# A nanobody interface on a bacterial NifU C-terminal domain

The target is a bacterial protein containing a NifU C-terminal domain, a family associated with iron-sulfur cluster assembly. The site spans a helical surface bearing Pro51, Val54, Arg55 and Glu62, and neighbouring strands bearing Ile38, Phe74 and Glu76. All structures and binding effects described here come from computation, not measurement.

Target sequence: MEPYDLLEACKKAISEYVEPSLQMDGGRIEVAGLDGKILQVRLLGTCGSCPSAVRAVLFGIEEELRKHLPEIDFVEAIP

Starting nanobody sequence: DVQLQASGGGSVQAGGSLRLSCVASQNLDDDYGIGWYRQVPGSQRERVALIRNGRINYAGSVEGRFTISRDNAKNSIYLQMNNLKPEDSAVYYCRASLLVPYWGQGTQVTVSS

A model of the two together, with the target as the first chain:
Amino acid sequence: MEPYDLLEACKKAISEYVEPSLQMDGGRIEVAGLDGKILQVRLLGTCGSCPSAVRAVLFGIEEELRKHLPEIDFVEAIP
Amino acid sequence: DVQLQASGGGSVQAGGSLRLSCVASQNLDDDYGIGWYRQVPGSQRERVALIRNGRINYAGSVEGRFTISRDNAKNSIYLQMNNLKPEDSAVYYCRASLLVPYWGQGTQVTVSS
């Protein structure tokens, strides 16, 4: 099997399927890295100050990403 | 704030086993990424094992030898470490994270050849 660049695939999927919806609410997402099958992201911009709202956004990102890249185990927010 | 208490470290011969425990100060739902990291002096902490929403991820160097498990009734996570190697010697930290990471105190694991 040809070598597969999972990090680049994640960046592409984030840009294509996640970022547009996030930007509608004034949020931004930065791909910070990939640790095995754990994608590390930084959530930026205006999102609610409520941890529950940010939690729902992160869960939505993880679910959307897994639809396109089922080999990803988790999406983790970093500061 | 979540406080984490790690225990179970010690010294063993290569090929031996240890079981680490980590108790959380409060009930953490399954959306928390909970797991174990380890660190040798002069290096960054490296992920050993992580569990979230029933999915488990292991570092390649420990897969097949280590097993992470979670007991929600006891607010605890465990790391069963089998077939230990000198390379596994490190301070092991438990970690819980949803948005902000919370770290336990380290517990030393030392594996003699």
């Amino acid at each position: 099997m040809e070598p597969y660049d999972l990090l680049e695939a994640c960046k592409k999927a984030i840009s294509e399927y996640v970022e547009p919806s996030l930007q509608m609410d004034g949020g931004r997402i930065e791909v910070a890295g990939l640790d095995g099958k754990i994608l590390q992201v930084r959530l930026l911009g205006t999102c609610g100050s409520c941890p529950s709202a940010v939690r729902a956004v992160l869960f939505g990102i993880e679910e959307e990403l897994r639809k396109h890249l089922p080999e990803i185990d988790f999406v983790e927010a970093i500061p | 704030d979540v406080q984490l208490q790690a225990s179970g470290g010690g010294s063993v011969q290569a090929g031996g086993s240890l079981r680490l425990s980590c108790v959380a100060s409060q009930n953490l739902d399954d959306d928390y990424g909970i797991g174990w990291y380890r660190q040798v002096p002069g290096s960054q902490r490296e992920r050993v094992a992580l569990i979230r929403n029933g999915r488990i991820n292991y570092a390649g160097s420990v897969e097949g030898r280590f097993t992470i498990s979670r007991d929600n009734a006891k607010n605890s996570i465990y790391l069963q470490m089998n077939n230990l190697k000198p390379e596994d010697s490190a301070v092991y930290y438990c970690r819980a994270s949803l948005l902000v990471p919370y770290w336990g105190q380290g517990t030393q694991v030392t594996v003699s050849s």

Numbering runs sequentially along each chain, without an antibody scheme. At the outset, the binder's CDR2 loop covers the target's Ile38 and Phe74, CDR3 reaches the helical surface and Glu76, and CDR1 presents two aspartates to the target's Arg55. Each mutant is made from, and compared with, the working design, which is the best obtained up to that point.

## CDR2 and CDR3 along the strands and helix

The model indicates that serine in place of the binder's Arg52 weakens the interface. Arginine forms a salt bridge with the target's Glu62, rests against Phe74 and hydrogen-bonds to the Val75 backbone, whereas the mutant has no reliable docked structure. Serine probably lacks the reach and charge to link these sites, and Arg52 stays.

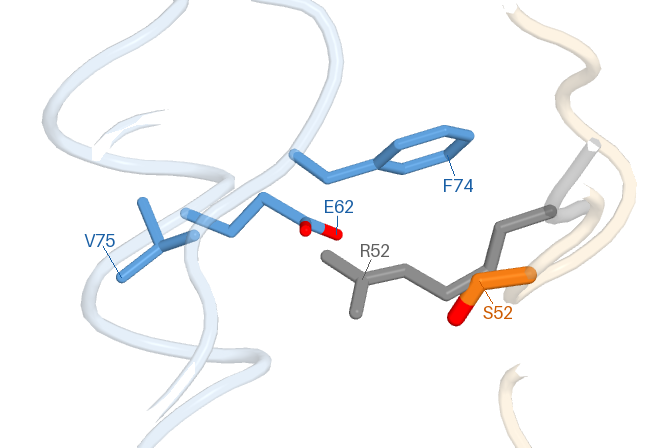
Serine in place of binder Arg52 near target Glu62, Phe74 and Val75, with the old side chain gray, the new one orange and target residues blue. Dashes in these pictures mark polar contacts in a single prediction; some don't hold up in repeat predictions, and the text doesn't count them.

With aspartate in place of the binder's Asn57 and glutamine in place of Leu99, predicted binding rises. Asp57 still lies against the target's Phe74, but trades a hydrogen bond to Asp73 for a close approach of like charges. Gln99 keeps leucine's contacts with the target's Pro51 and Val54. Elsewhere, binder Asp31 and Arg52 gain contact with target Phe59, and binder Arg47 hydrogen-bonds to the backbone of target Asp35. These additions may outweigh the repulsion, although neither edit can be credited alone. Both enter the working design.

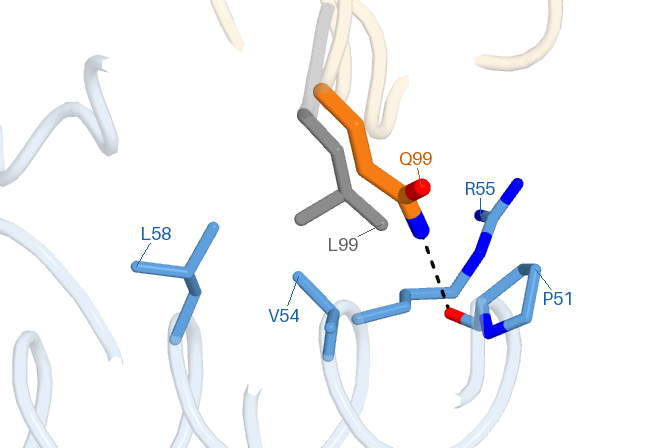
Glutamine in place of binder Leu99, with target Pro51, Val54, Arg55 and Leu58.

Valine in place of the binder's Leu50 yields a nanobody predicted to grip the target more firmly. Both side chains are nonpolar and both meet the target's Phe74, so the contacts do not explain the gain. Val50 is carried forward.

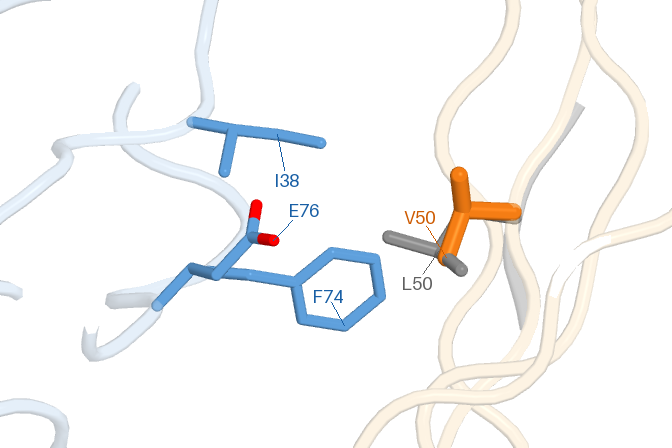
Valine in place of binder Leu50, with target Ile38, Phe74 and Glu76.

The mutant with tryptophan in place of the binder's Val50 is computed to be a far worse binder than the working design. Valine sits against the target's Phe74, but with tryptophan the model cannot settle on a complex. The large indole ring may be hard to accommodate among its present neighbours, and the edit is dropped.

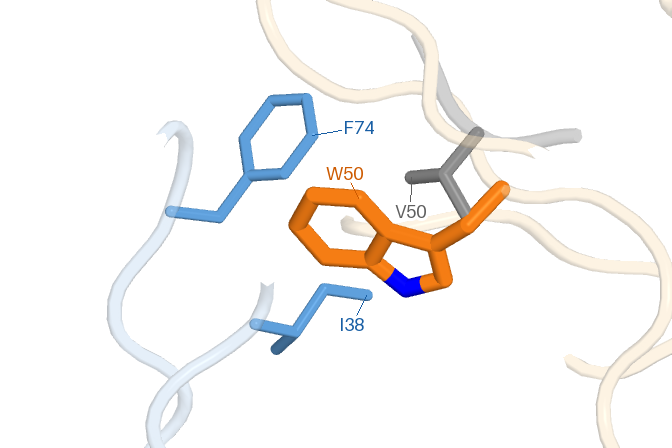
Tryptophan in place of binder Val50, with target Ile38 and Phe74.

According to the model, tyrosine in place of the binder's Asp57, together with phenylalanine in place of Gln99, weakens the interface. Tyr57 keeps contact with the target's Ile38 and Phe74 and removes the like-charge pairing with Asp73, while Phe99 touches Ala77 as well as Val54. Binder Arg47 gains a salt bridge to target Glu76, but binder Arg55 loses its salt bridge, backbone hydrogen bond and packing with target Asp73. That loss may contribute, though it cannot be assigned to either edit. Neither is retained.

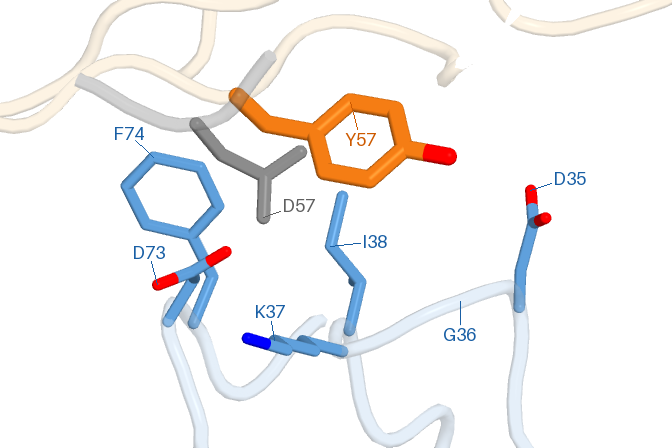
Tyrosine in place of binder Asp57, with target Asp35, Gly36, Lys37, Ile38, Asp73 and Phe74.

With valine in place of the binder's Ser97, predicted binding stays about level. Each residue only grazes the target's Glu76, which suggests that a small side chain here contributes little, whether polar or not. The working design keeps serine.

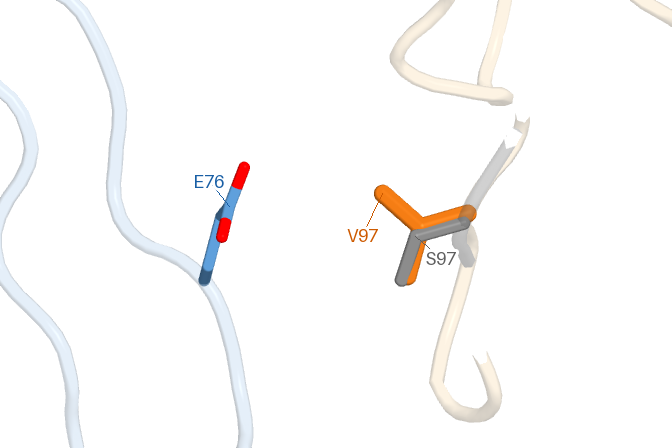
Valine in place of binder Ser97, with target Glu76.

Tryptophan in place of the binder's Val50, combined with leucine in place of Gln99, gives a nanobody expected to hold the target far less firmly. The old residues contact the target's Phe74 and Val54 respectively, and the mutant cannot be placed with confidence. Tryptophan alone already causes a large drop in this background, so the result says little about leucine. Both edits are discarded.

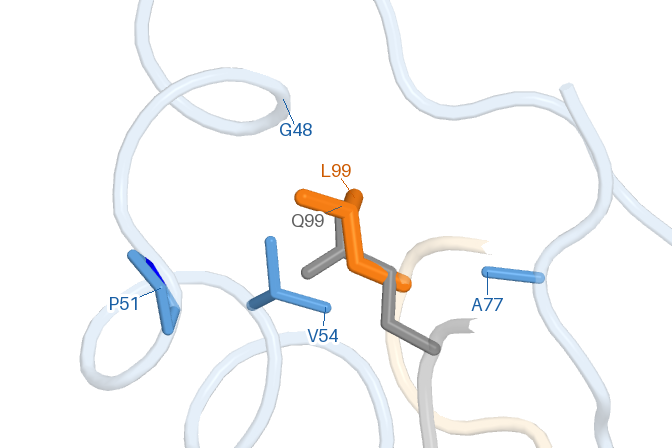
Leucine in place of binder Gln99, with target Gly48, Pro51, Val54 and Ala77.

The mutant carrying leucine in place of the binder's Asp57 is predicted to be a much poorer binder. Aspartate lies against the target's Ile38, Asp73 and Phe74, and no dependable complex emerges with leucine. Removing the like charge is evidently not enough. A branched, wholly nonpolar side chain may fit poorly where a hydrophobic patch meets an acidic residue, and Asp57 remains.

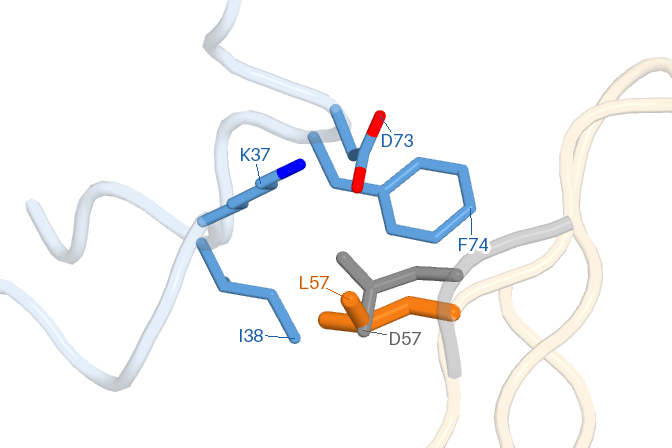
Leucine in place of binder Asp57, with target Lys37, Ile38, Asp73 and Phe74.

## Charged contacts and the binder residues around them

The model finds that asparagine in place of the binder's Arg95 greatly weakens the interface. Arginine forms a salt bridge with the target's Glu76, and the shorter, neutral asparagine leaves the binding geometry uncertain. This single edit suggests that the charge pair is an important anchor, and Arg95 is kept.

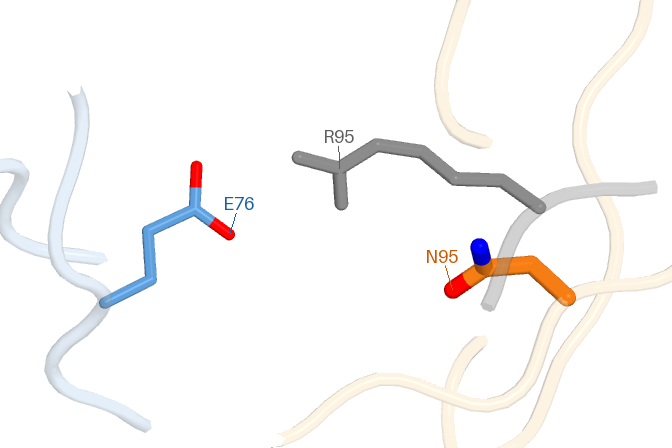
Asparagine in place of binder Arg95, with target Glu76.

With serine in place of the binder's Asp29 and aspartate in place of Leu98, computed binding falls. In the working design, Asp29 pairs with the target's Arg55, while Leu98 brushes that arginine, Leu58 and Phe59. The mutant has no well-defined position on the target. A carboxylate at position 98 may be unwelcome beside those nonpolar residues, but the two effects are not separated, and neither edit is adopted.

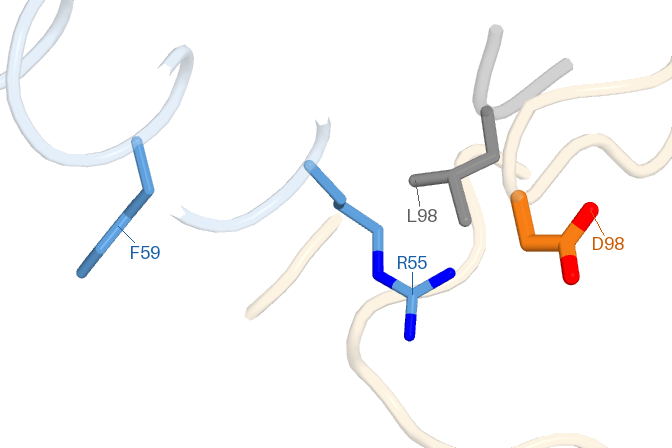
Aspartate in place of binder Leu98, with target Arg55 and Phe59.

Asparagine in place of the binder's Asp57 and leucine in place of Gln99 yield a nanobody predicted to grip less firmly. Asn57 exchanges the like-charge approach to the target's Asp73 for a hydrogen bond, and Leu99 touches Pro51 in addition to Val54. Both changes look favorable, so the contacts do not account for the decline. It does agree with the earlier gain from the opposite pair of edits, and the working design stands.

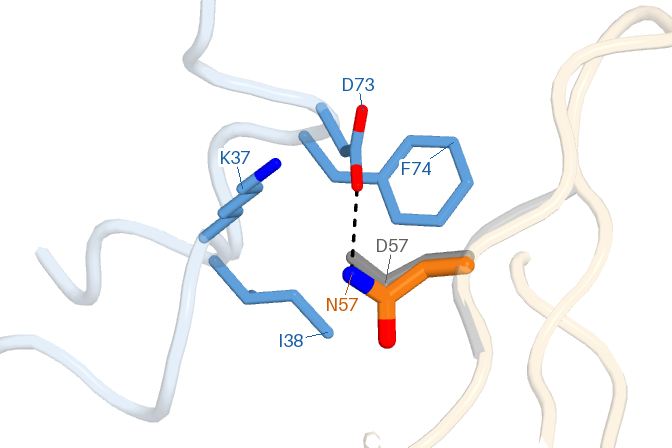
Asparagine in place of binder Asp57, with target Lys37, Ile38, Asp73 and Phe74.

The mutant with tryptophan in place of the binder's Val50 and tyrosine in place of Asp57 is modelled as a better binder than the working design. Both rings lie against the target's Ile38 and Phe74, where valine reached only Phe74, and the like-charge pairing with Asp73 disappears. Binder Arg47 gains a salt bridge to target Glu76, and binder Leu98 settles onto target Pro51 and Val54. In exchange, binder Arg52 loses contact with target Phe59 and Phe74, and binder Arg55 no longer packs against target Arg66.

Both edits are carried forward. Since tryptophan is strongly unfavorable while position 57 is aspartate, its value appears to depend on tyrosine, perhaps because the two rings fit the hydrophobic patch together. Tyrosine is never tested alone, so its separate contribution is unknown.

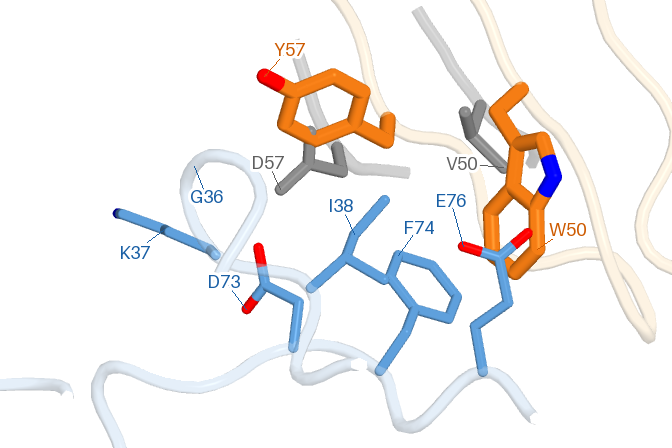
Tryptophan in place of binder Val50 and tyrosine in place of Asp57, with target Gly36, Lys37, Ile38, Asp73, Phe74 and Glu76.

## CDR3 beside the helix and the target's C terminus

In the model, tyrosine in place of the binder's Ser97 severely weakens the interface. Serine now makes only glancing contact with the target's Ala77, and the tyrosine mutant finds no convincing placement. Given that valine was tolerated in an earlier background, the likely difficulty is room for a large ring. Ser97 stays.

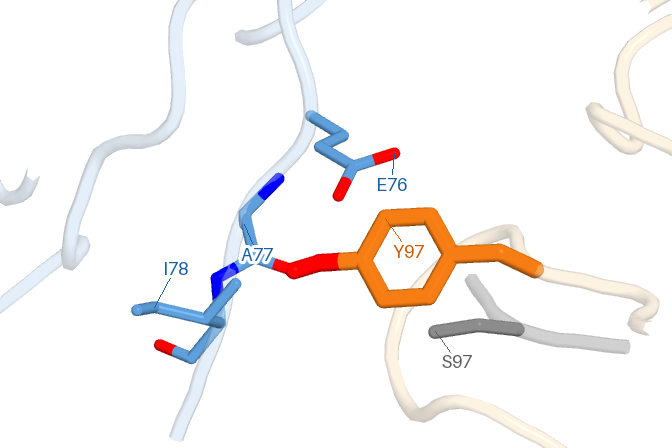
Tyrosine in place of binder Ser97, with target Glu76, Ala77 and Ile78.

With tyrosine in place of the binder's Ser97 and isoleucine in place of Leu98, predicted binding falls steeply. Beside serine's light touch on the target's Ala77, leucine packs against Pro51, Val54 and Arg55, but the mutant's contacts cannot be established. Tyrosine alone produces a large drop, leaving the effect of isoleucine unresolved. Neither edit is kept.

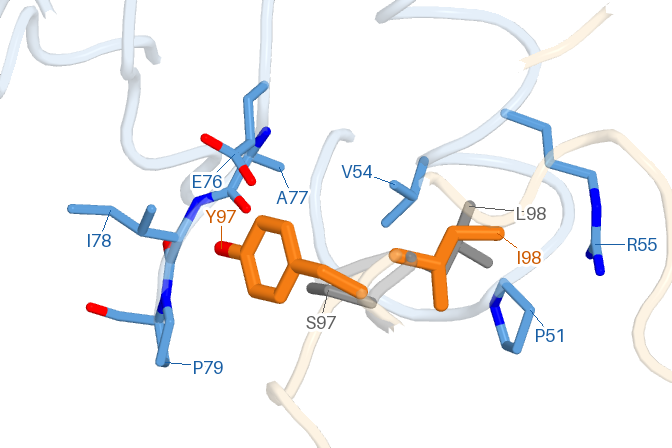
Isoleucine in place of binder Leu98 and tyrosine in place of Ser97, laid onto the earlier design's pose, with target Pro51, Val54, Arg55, Glu76, Ala77, Ile78 and Pro79.

Phenylalanine in place of the binder's Leu98 and methionine in place of Pro101 produce a nanobody expected to grip far less firmly. Leucine fits against the target's helix and proline against its Pro79, whereas the mutant lacks a trustworthy complex. Extra bulk at position 98 or the loss of proline's constraint on the loop could be responsible, and both original residues remain.

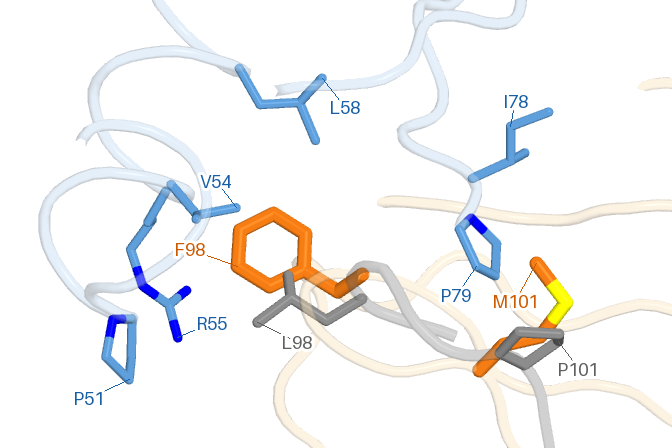
Phenylalanine in place of binder Leu98 and methionine in place of Pro101, with target Pro51, Val54, Arg55, Leu58, Ile78 and Pro79.

## CDR2 and CDR1 near the target's arginines

The mutant with isoleucine in place of the binder's Arg55 and methionine in place of Leu98 is predicted to be a far worse binder. The binder's arginine hydrogen-bonds to the target's Asp73 backbone and rests on Phe74, although it also approaches the like-charged Arg66. Leu98 supplies the helical contacts already described. No secure arrangement is found for the mutant, so the cause could lie at either position, and both edits are set aside.

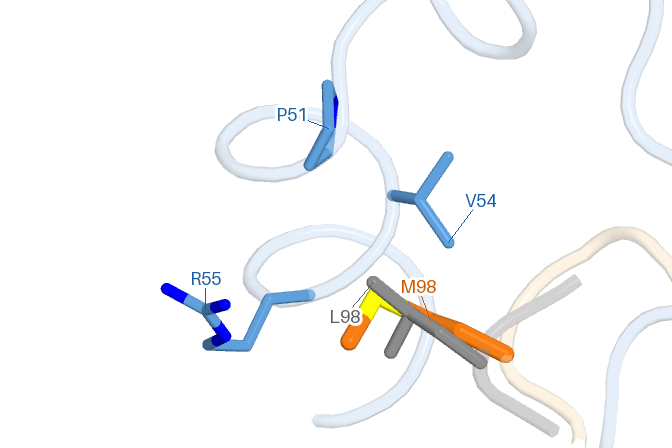
Methionine in place of binder Leu98, with target Pro51, Val54 and Arg55.

The model suggests that glycine in place of the binder's Arg55 leaves the interface about as strong as before. Glycine only skims the target's Phe74 and gives up the hydrogen bond to Asp73, but it also removes the positive charge near Arg66. These effects may offset each other. The arginine thus appears dispensable, which argues against its loss alone explaining the preceding result, but the working design retains it.

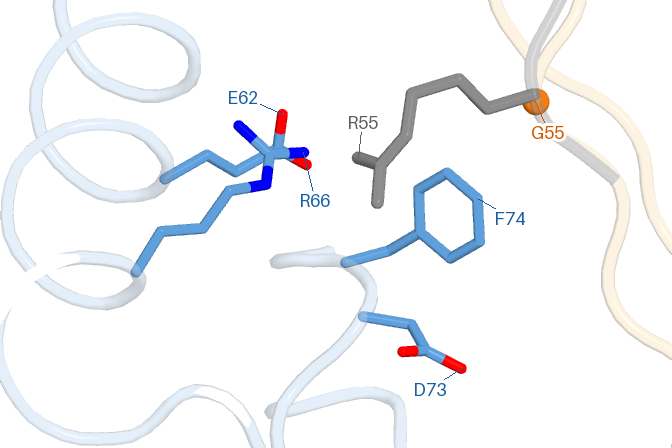
Glycine in place of binder Arg55, with target Glu62, Arg66, Asp73 and Phe74.

With leucine in place of the binder's Asp29, predicted binding rises. A salt bridge to the target's Arg55 gives way to a faint contact, while binder Gln99 gains a hydrogen bond to the backbone of target Gly48. Binder Asp31 still pairs with the target's arginine, so a second carboxylate may be unnecessary, and the gain may arise from a small shift in how the nanobody sits. Leu29 is adopted.

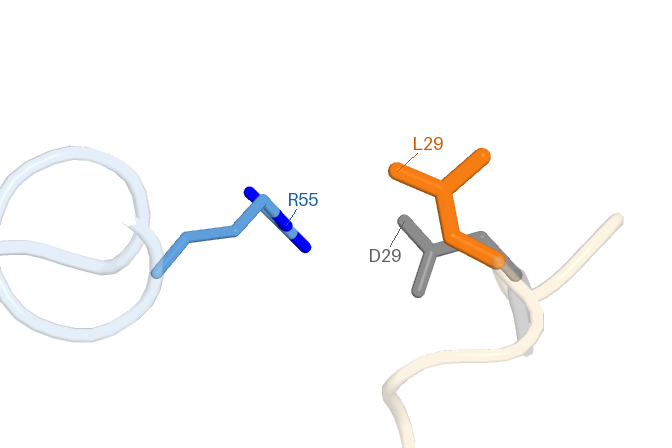
Leucine in place of binder Asp29, with target Arg55.

## The complete interface

This last mutant is the best design overall, differing from the start by Leu29, Trp50, Tyr57 and Gln99. It is predicted to bind far better than the starting nanobody, with moderate confidence in the modelled interface.

Final nanobody sequence: DVQLQASGGGSVQAGGSLRLSCVASQNLLDDYGIGWYRQVPGSQRERVAWIRNGRIYYAGSVEGRFTISRDNAKNSIYLQMNNLKPEDSAVYYCRASLQVPYWGQGTQVTVSS

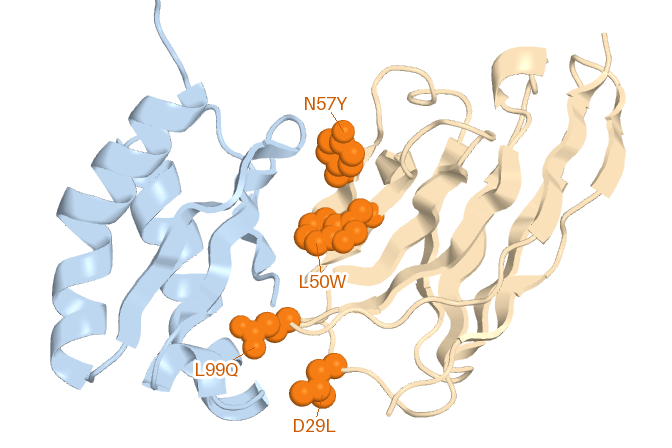
The final complex, with the target pale blue, the binder pale orange and side chains that differ from the start shown as orange spheres.

The predictions favor nonpolar cover for the target's Ile38 and Phe74, best supplied by binder Trp50 and Tyr57 together. Around that patch, they favor long, positive side chains at binder positions 52 and 95, facing target Glu62 and Glu76. Binder Arg47 and Asp31 add salt bridges, to target Asp35 and Glu76 and to target Arg55 respectively, though neither is tested by an edit.

Along the target's Pro51 and Val54, the favored arrangement is binder Leu98 beside Gln99, whose amide can reach the target's Gly48 backbone, with binder Pro101 against target Pro79. Evidence for these three comes from contacts and combined edits only. Binder position 97 appears to need a small residue, position 55 tolerates glycine, and position 29 does better with leucine than with aspartate.

The predictions argue against shortening binder Arg52 or Arg95 to a neutral residue, placing leucine at position 57 or tyrosine at position 97, and introducing Trp50 while position 57 is still aspartate.